An aspartate on a helix of the target, a winged helix DNA-binding domain-containing protein, stood out in this site: a tyrosine, a tryptophan and an arginine of the starting nanobody all converged on it. Every structure and outcome here was a computed view of the interface, and none was measured in a lab.

Target sequence: MSEDGFDLIIHAPNRLKICALLDSVERAEFGVVQERLGVSASVLSKHVGVLMDAGYVRQDKAVRDTRQRVWLLLTSAGREAYRGHVAALHEIVAQASEPAVGGGDA

Starting nanobody: QVQLVETGGGLVQPGGSLRLSCTASGFTFSKSLMYWVRQAPGKGLEWLSGISGDGGRTSYARSVKGRFTISRDNAKNTLYLQMNSLQPDDTAVYFCVKLDDDENDPYPTRYWGQGTQVTVSS

The predicted pose of the binder on its target:
Amino acid sequence: MSEDGFDLIIHAPNRLKICALLDSVERAEFGVVQERLGVSASVLSKHVGVLMDAGYVRQDKAVRDTRQRVWLLLTSAGREAYRGHVAALHEIVAQASEPAVGGGDA
Amino acid sequence: QVQLVETGGGLVQPGGSLRLSCTASGFTFSKSLMYWVRQAPGKGLEWLSGISGDGGRTSYARSVKGRFTISRDNAKNTLYLQMNSLQPDDTAVYFCVKLDDDENDPYPTRYWGQGTQVTVSS
């Protein structure tokens, strides 16, 4: 039960969105992720911090066009955890959607 | 004020066991996601395990799965980490963390205890 892939760190609205976005690419600039989520840099940084604590996200810093840019990526562990969490959510939804067996009382 | 106090650290031989406790006050413990992290000498923070407010869901880092068990006693406002099969690489300061994170909170806040030292001496 605790090993069904459901992940307590990923199961928050903003962190699920971060993982979903990063799973679709190899990396994304911090500012791009921020714009897609519609949150402040401070809010994004704190959610990224929680994901980094878990070992799921890494950030890389690189200079481009004389500016330091921050890139976000899922680690291998983060990608596995995210996809396991999504699979666990699908199981929960599938069980709730199971058709009622039926009496025709209505 | 949120307060978290870790106890139960100490010196243990390889293969030994320890149980850490974290006593919480200043918030509704039974509604809070709690986790353990550690920091080995000269290393960054490593998340170890988390537990939902009601204790119904737990998760573990691969490095400790099968050896460590997180639990909580909501009547005593206490979080636990049972650590078995300890090895020298488990030597670290261990911290209890409250994550202030609700479904609509755009701004998660982490509250930390002072930490407790665990030393596994070969």
């Amino acid at each position: 039960m605790s090993e069904d892939g459901f992940d307590l760190i990923i199961h928050a609205p903003n962190r699920l969105k971060i993982c979903a976005l990063l799973d679709s690419v190899e990396r994304a600039e911090f500012g791009v992720v921020q714009e897609r989520l519609g949150v402040s840099a401070s809010v994004l940084s704190k959610h990224v911090g929680v994901l980094m604590d878990a070992g799921y996200v890494r950030q890389d810093k690189a200079v481009r066009d004389t500016r330091q840019r921050v890139w976000l990526l899922l680690t291998s562990a983060g990608r596995e955890a995210y996809r396991g969490h999504v699979a666990a959510l699908h199981e929960i939804v599938a069980q709730a959607s199971e058709p009622a067996v039926g009496g025709g009382d209505a | 004020q949120v307060q978290l106090v870790e106890t139960g650290g100490g010196l243990v031989q390889p293969g030994g066991s320890l149980r850490l406790s974290c006593t919480a006050s200043g918030f509704t413990f039974s509604k809070s996601l709690m986790y353990w992290v550690r920091q080995a000498p000269g290393k960054g923070l490593e998340w170890l395990s988390g537990i939902s407010g009601d204790g119904g869901r737990t998760s573990y880092a691969r490095s400790v799965k099968g050896r460590f068990t997180i639990s909580r006693d909501n009547a005593k406002n206490t979080l636990y980490l049972q650590m078995n099969s300890l090895q020298p690489d488990d030597t670290a300061v261990y911290f209890c963390v409250k994550l202030d994170d609700d479904e609509n909170d755009p701004y998660p806040t982490r509250y930390w205890g002072q930490g407790t030292q665990v030393t596994v001496s070969s």

Numbering ran sequentially along each chain, without an antibody scheme.

The first candidate changed the binder's Leu33 to Tyr, and predicted binding dropped. This CDR1 leucine had rested against the target's Leu8, whereas the variant could not be placed reliably. The larger ring may have crowded that contact. The starting sequence remained the working design.

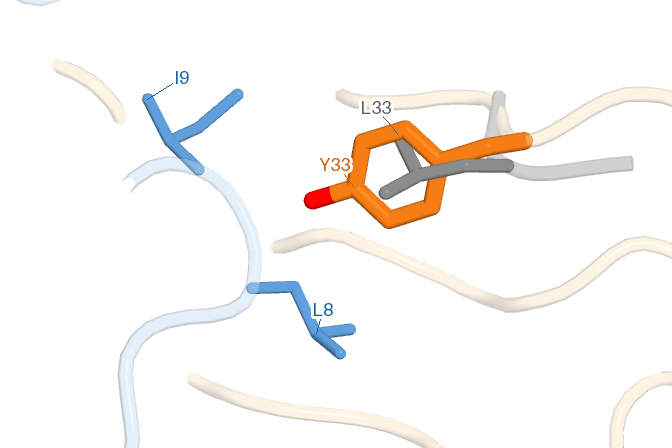
Leu33 to Tyr beside target Leu8 and Ile9, with the old side chain gray, the new one orange and target residues blue. Here and below, any dashes link polar atoms that lie close in one sampled model; the description keeps to bonds found in a majority of the models.

Next to the working design, a candidate combining Ser52 to Thr, Pro106 to Leu and Pro108 to Val was predicted to bind better. In CDR2, Thr52 packed against the target's Leu8, which serine had only grazed. In CDR3, Val108 kept proline's contacts with target Lys46 and His47 and added Val50, while Leu106 gave up a backbone hydrogen bond to His47 and most contact with Val43.

Elsewhere, binder Lys65 gained a salt bridge to target Asp4, and binder Asp105 engaged target Pro13 and Asn14. The binder's Leu33 left Leu8, and its Tyr35 and Tyr107 lost hydrogen bonds to target Asp53 and Ser42, respectively. Added nonpolar packing may have outweighed the losses, but no single edit could be credited. All three were kept.

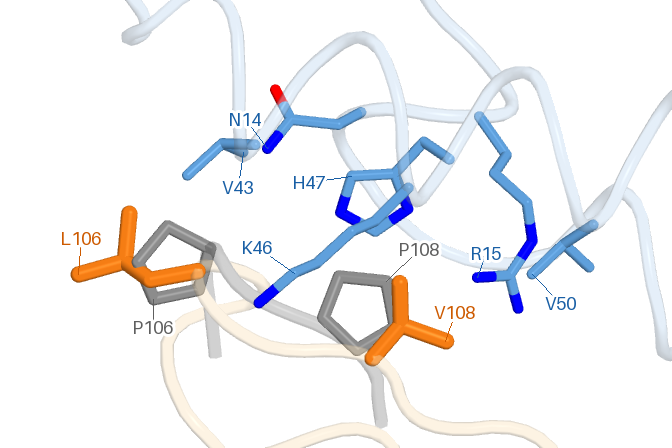
Pro108 to Val and Pro106 to Leu near target Val43, Lys46, His47 and Val50.

The sequence containing Arg110 to Trp was modelled as binding far more loosely and was discarded. The CDR3 arginine had formed a salt bridge with the target's Asp53, hydrogen-bonded to its Gly49 backbone and leaned on Val50. Tryptophan gave no dependable arrangement, plausibly because a neutral ring could not replace the charge pair.

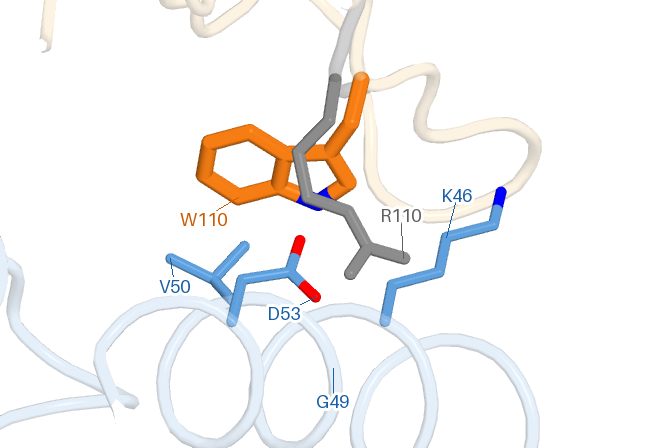
Arg110 to Trp, overlaid on the earlier pose, near target Gly49, Val50 and Asp53.

Under Tyr35 to Ile, Arg57 to His and Val108 to Asp together, predicted affinity went down sharply. The original residues had covered, respectively, the target's Ile9, its Phe6 and Leu8, and its helix around Val50. No convincing complex remained. Burying aspartate against valine was a likely cost, although the edits could not be judged separately. None was kept.

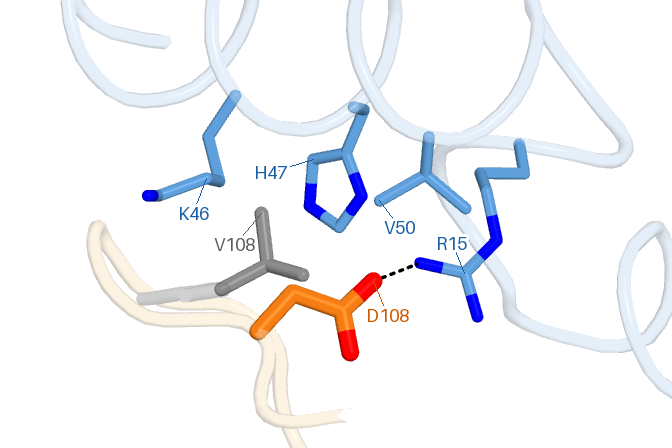
Val108 to Asp among target Arg15, Lys46, His47 and Val50.

In the computational screen, Asp101 to Glu was predicted to strengthen binding, and it was adopted. Both acids at this CDR3 position formed a salt bridge with the target's Arg15. Glutamate's extra methylene may have eased the reach, though the contacts themselves showed no difference.

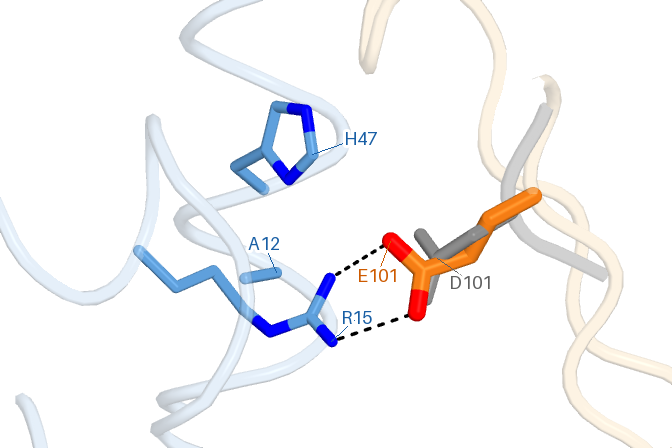
Asp101 to Glu with target Ala12, Arg15 and His47.

Between the working design and the Glu101 to Arg candidate, the better predicted binder was by far the working design, which stayed. The edit replaced the acidic partner of the target's Arg15 with another positive charge. Repulsion probably explained why no trustworthy pose emerged.

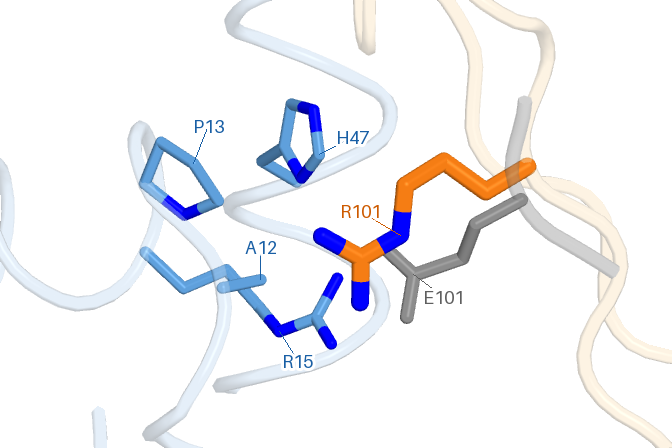
Glu101 to Arg, overlaid on the earlier pose, near target Arg15 and His47.

With Gly50 to Pro, predicted binding dropped steeply, and the edit was rejected. This CDR2 glycine had only brushed the target's Leu8, and the variant's placement was uncertain. So light a contact explained little, but proline may have distorted the binder's strand or lacked room.

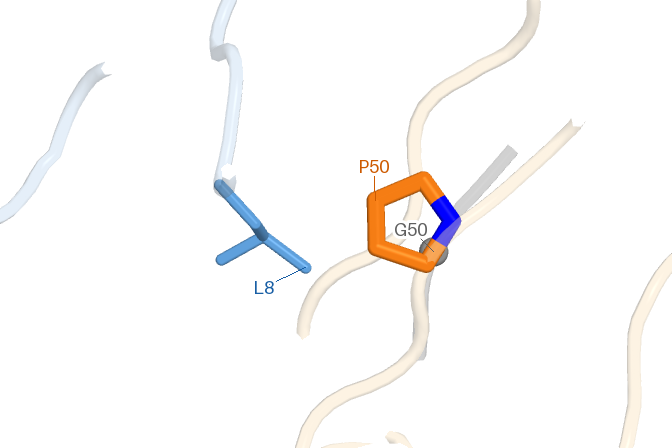
Gly50 to Pro beside target Leu8.

Compared with the working design, the Asp105 to Ile candidate was expected to bind far worse and was set aside. The CDR3 aspartate had nestled against the target's Pro13 and Asn14, with hydrogen bonds to Asn14 and a backbone one to His47. Isoleucine yielded no reliable complex, presumably because its side chain could not sustain that polar network.

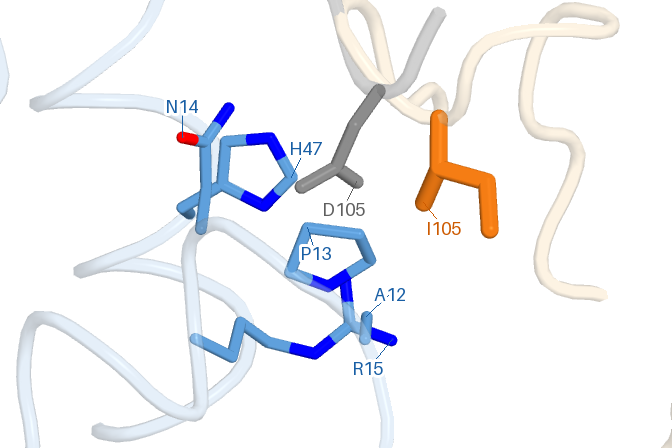
Asp105 to Ile near target Pro13, Asn14 and His47.

The sequence containing Arg57 to Met bound with about the same predicted tightness, so arginine stayed. Both side chains lay across the target's Phe6 and Leu8. This suggested that the CDR2 arginine served mainly as a packing surface, with its charge dispensable.

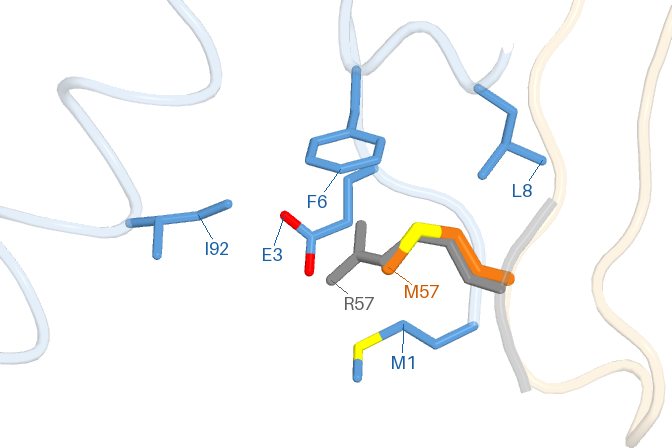
Arg57 to Met with target Phe6 and Leu8.

Under Arg57 to Ile, computed affinity went up, and isoleucine entered the working design. Its target partners were still Phe6 and Leu8. Since methionine had brought no gain, hydrophobicity alone seemed insufficient, and the stiffer, branched shape may have fitted this patch better.

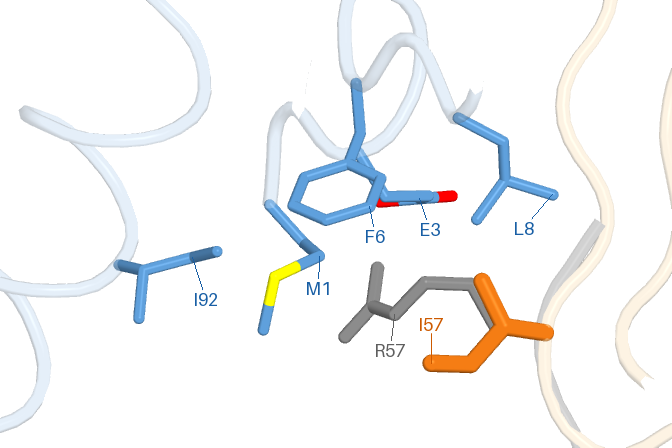
Arg57 to Ile with target Phe6 and Leu8.

Changing Leu106 to Gly was predicted to weaken binding, so leucine remained. Leucine had only skimmed the target's Val43, while glycine made a backbone hydrogen bond to His47, and binder Tyr107 gained contact with target Lys46. However, binder Asp105 lost its Pro13 packing and its backbone bond to Asn14, and binder Leu33, by then back on Leu8, left it again. A more flexible loop may have unsettled these contacts.

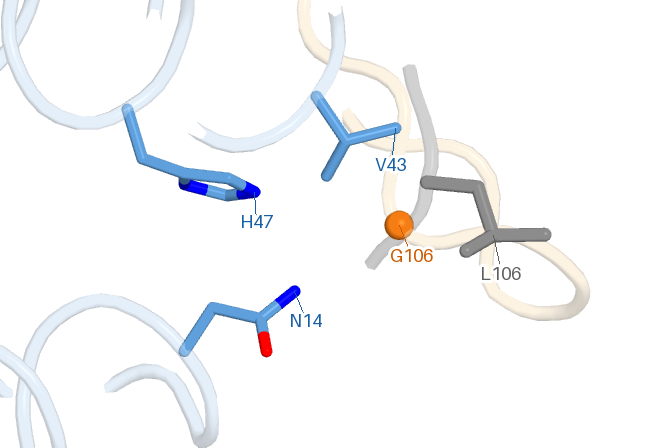
Leu106 to Gly near target Asn14, Val43 and His47.

Of the working design and the Val108 to Pro candidate, the former was much the better predicted binder and was retained. Proline still touched the target's Lys46 and Val50 but lost His47, and binder Asp105 lost packing and a hydrogen bond with target Asn14. This reversal isolated valine's value, which perhaps lay partly in positioning the rest of CDR3.

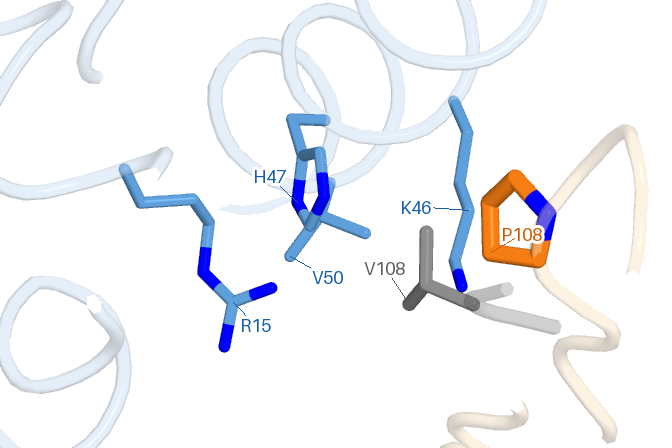
Val108 to Pro against target Lys46, His47 and Val50.

Given Thr109 to Ser, predicted binding rose, and the edit was carried forward. Neither residue at this CDR3 position touched the target consistently, so the contacts did not explain the gain.

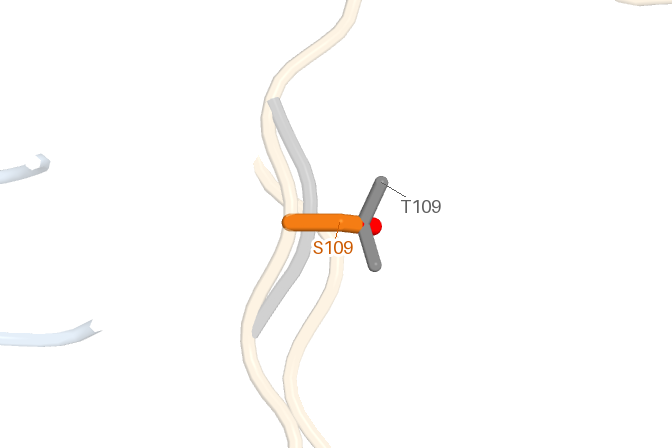
Thr109 to Ser, with no target residue near enough to draw.

Next to the working design, the Arg110 to Gln candidate was predicted to bind far worse and was dropped. Arginine had held the target's Gly49, Val50 and Asp53, whereas glutamine left the binder without a clear placement. Glutamine could still donate hydrogen bonds, so charge and reach seemed the missing qualities.

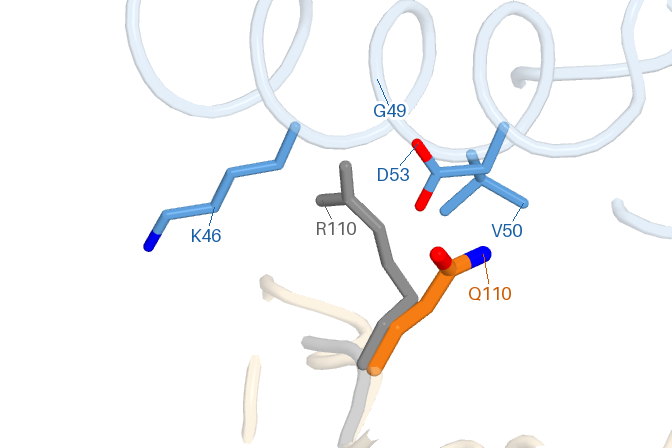
Arg110 to Gln, overlaid on the earlier pose, near target Gly49, Val50 and Asp53.

The sequence carrying Ser59 to Tyr was computed to bind much more loosely and was not kept. The CDR2 serine had sat against the target's Leu8 and hydrogen-bonded to its backbone. Tyrosine gave no credible pose, probably because its ring was too bulky and carried the hydroxyl too far out.

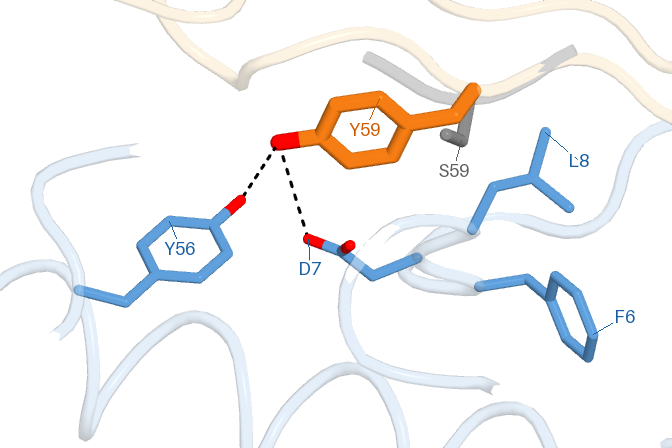
Ser59 to Tyr among target Phe6, Asp7, Leu8 and Tyr56.

Under Glu101 to Trp, expected affinity fell a long way, so glutamate stayed. Tryptophan could not form the salt bridge to the target's Arg15, and no well-defined complex appeared. Alongside the arginine result, this suggested that merely avoiding repulsion was not enough and that an acid was needed.

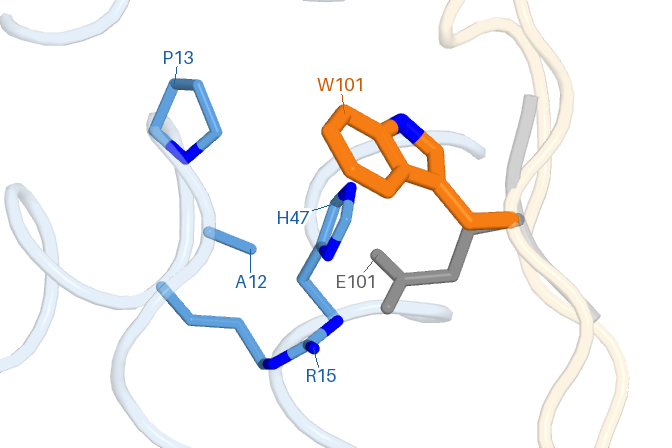
Glu101 to Trp, overlaid on the earlier pose, near target Arg15 and His47.

Together, Ile57 to Arg, Glu101 to Leu and Asp105 to Gly were predicted to weaken binding greatly, and none was adopted. The replaced residues had engaged the target's Phe6 and Leu8, Arg15, and Asn14, respectively, and the variant could not be positioned with confidence. Arg57 had been tolerated earlier, making the lost acids the likelier causes, though neither was isolated here.

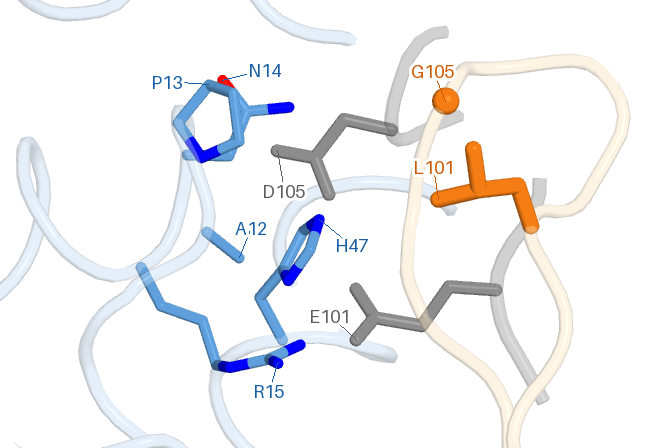
Asp105 to Gly and Glu101 to Leu near target Pro13, Asn14, Arg15 and His47.

Between the working design and the Gly50 to Arg candidate, predicted binding strongly favored the working design. Glycine had lain just within reach of the target's Leu8, and arginine produced no reliable pose. As with proline, there may simply have been no space for a side chain.

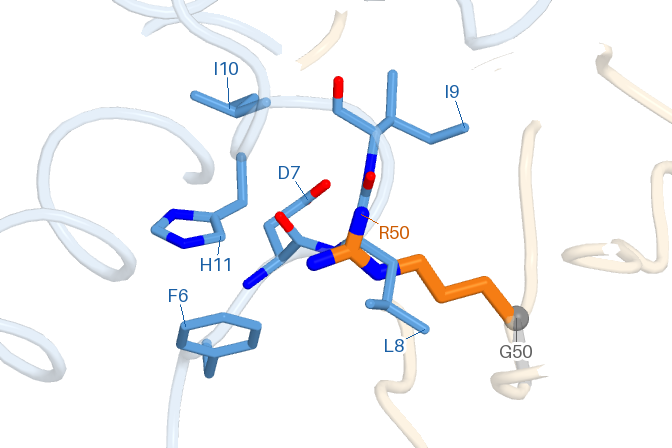
Gly50 to Arg, overlaid on the earlier pose, near target Asp7, Leu8 and Ile9.

The best design overall carried Ser52 to Thr, Arg57 to Ile, Asp101 to Glu, Pro106 to Leu, Pro108 to Val and Thr109 to Ser. It was predicted to bind far better than the start, with moderate confidence in its modelled interface.

Final sequence: QVQLVETGGGLVQPGGSLRLSCTASGFTFSKSLMYWVRQAPGKGLEWLSGITGDGGITSYARSVKGRFTISRDNAKNTLYLQMNSLQPDDTAVYFCVKLDEDENDLYVSRYWGQGTQVTVSS

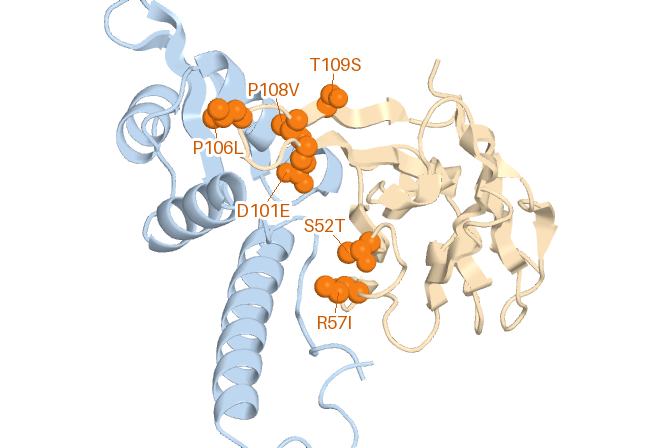
The whole final complex, with the target pale blue, the binder pale orange and side chains that differ from the start as orange spheres.

The predictions favored a binder with three polar anchors in CDR3: Glu101 facing target Arg15, Asp105 bonding to target Asn14, and Arg110 pairing with target Asp53. They also favored compact, branched side chains for packing, with Ile57 on the target's Phe6 and Leu8, and Val108 on its Lys46, His47 and Val50. The binder's Leu33, Tyr35, Trp47 and Thr52 completed the cover over target Leu8 and Ile9, while its framework Arg62 and Lys65 made salt bridges, never tested by editing, to target Glu80 and Asp4. Binder Leu106 and Ser109 were preferred despite little direct contact. The predictions argued against removing or reversing the anchoring charges, adding bulk at binder positions 33, 50 or 59, and placing glycine at 106 or proline at 108.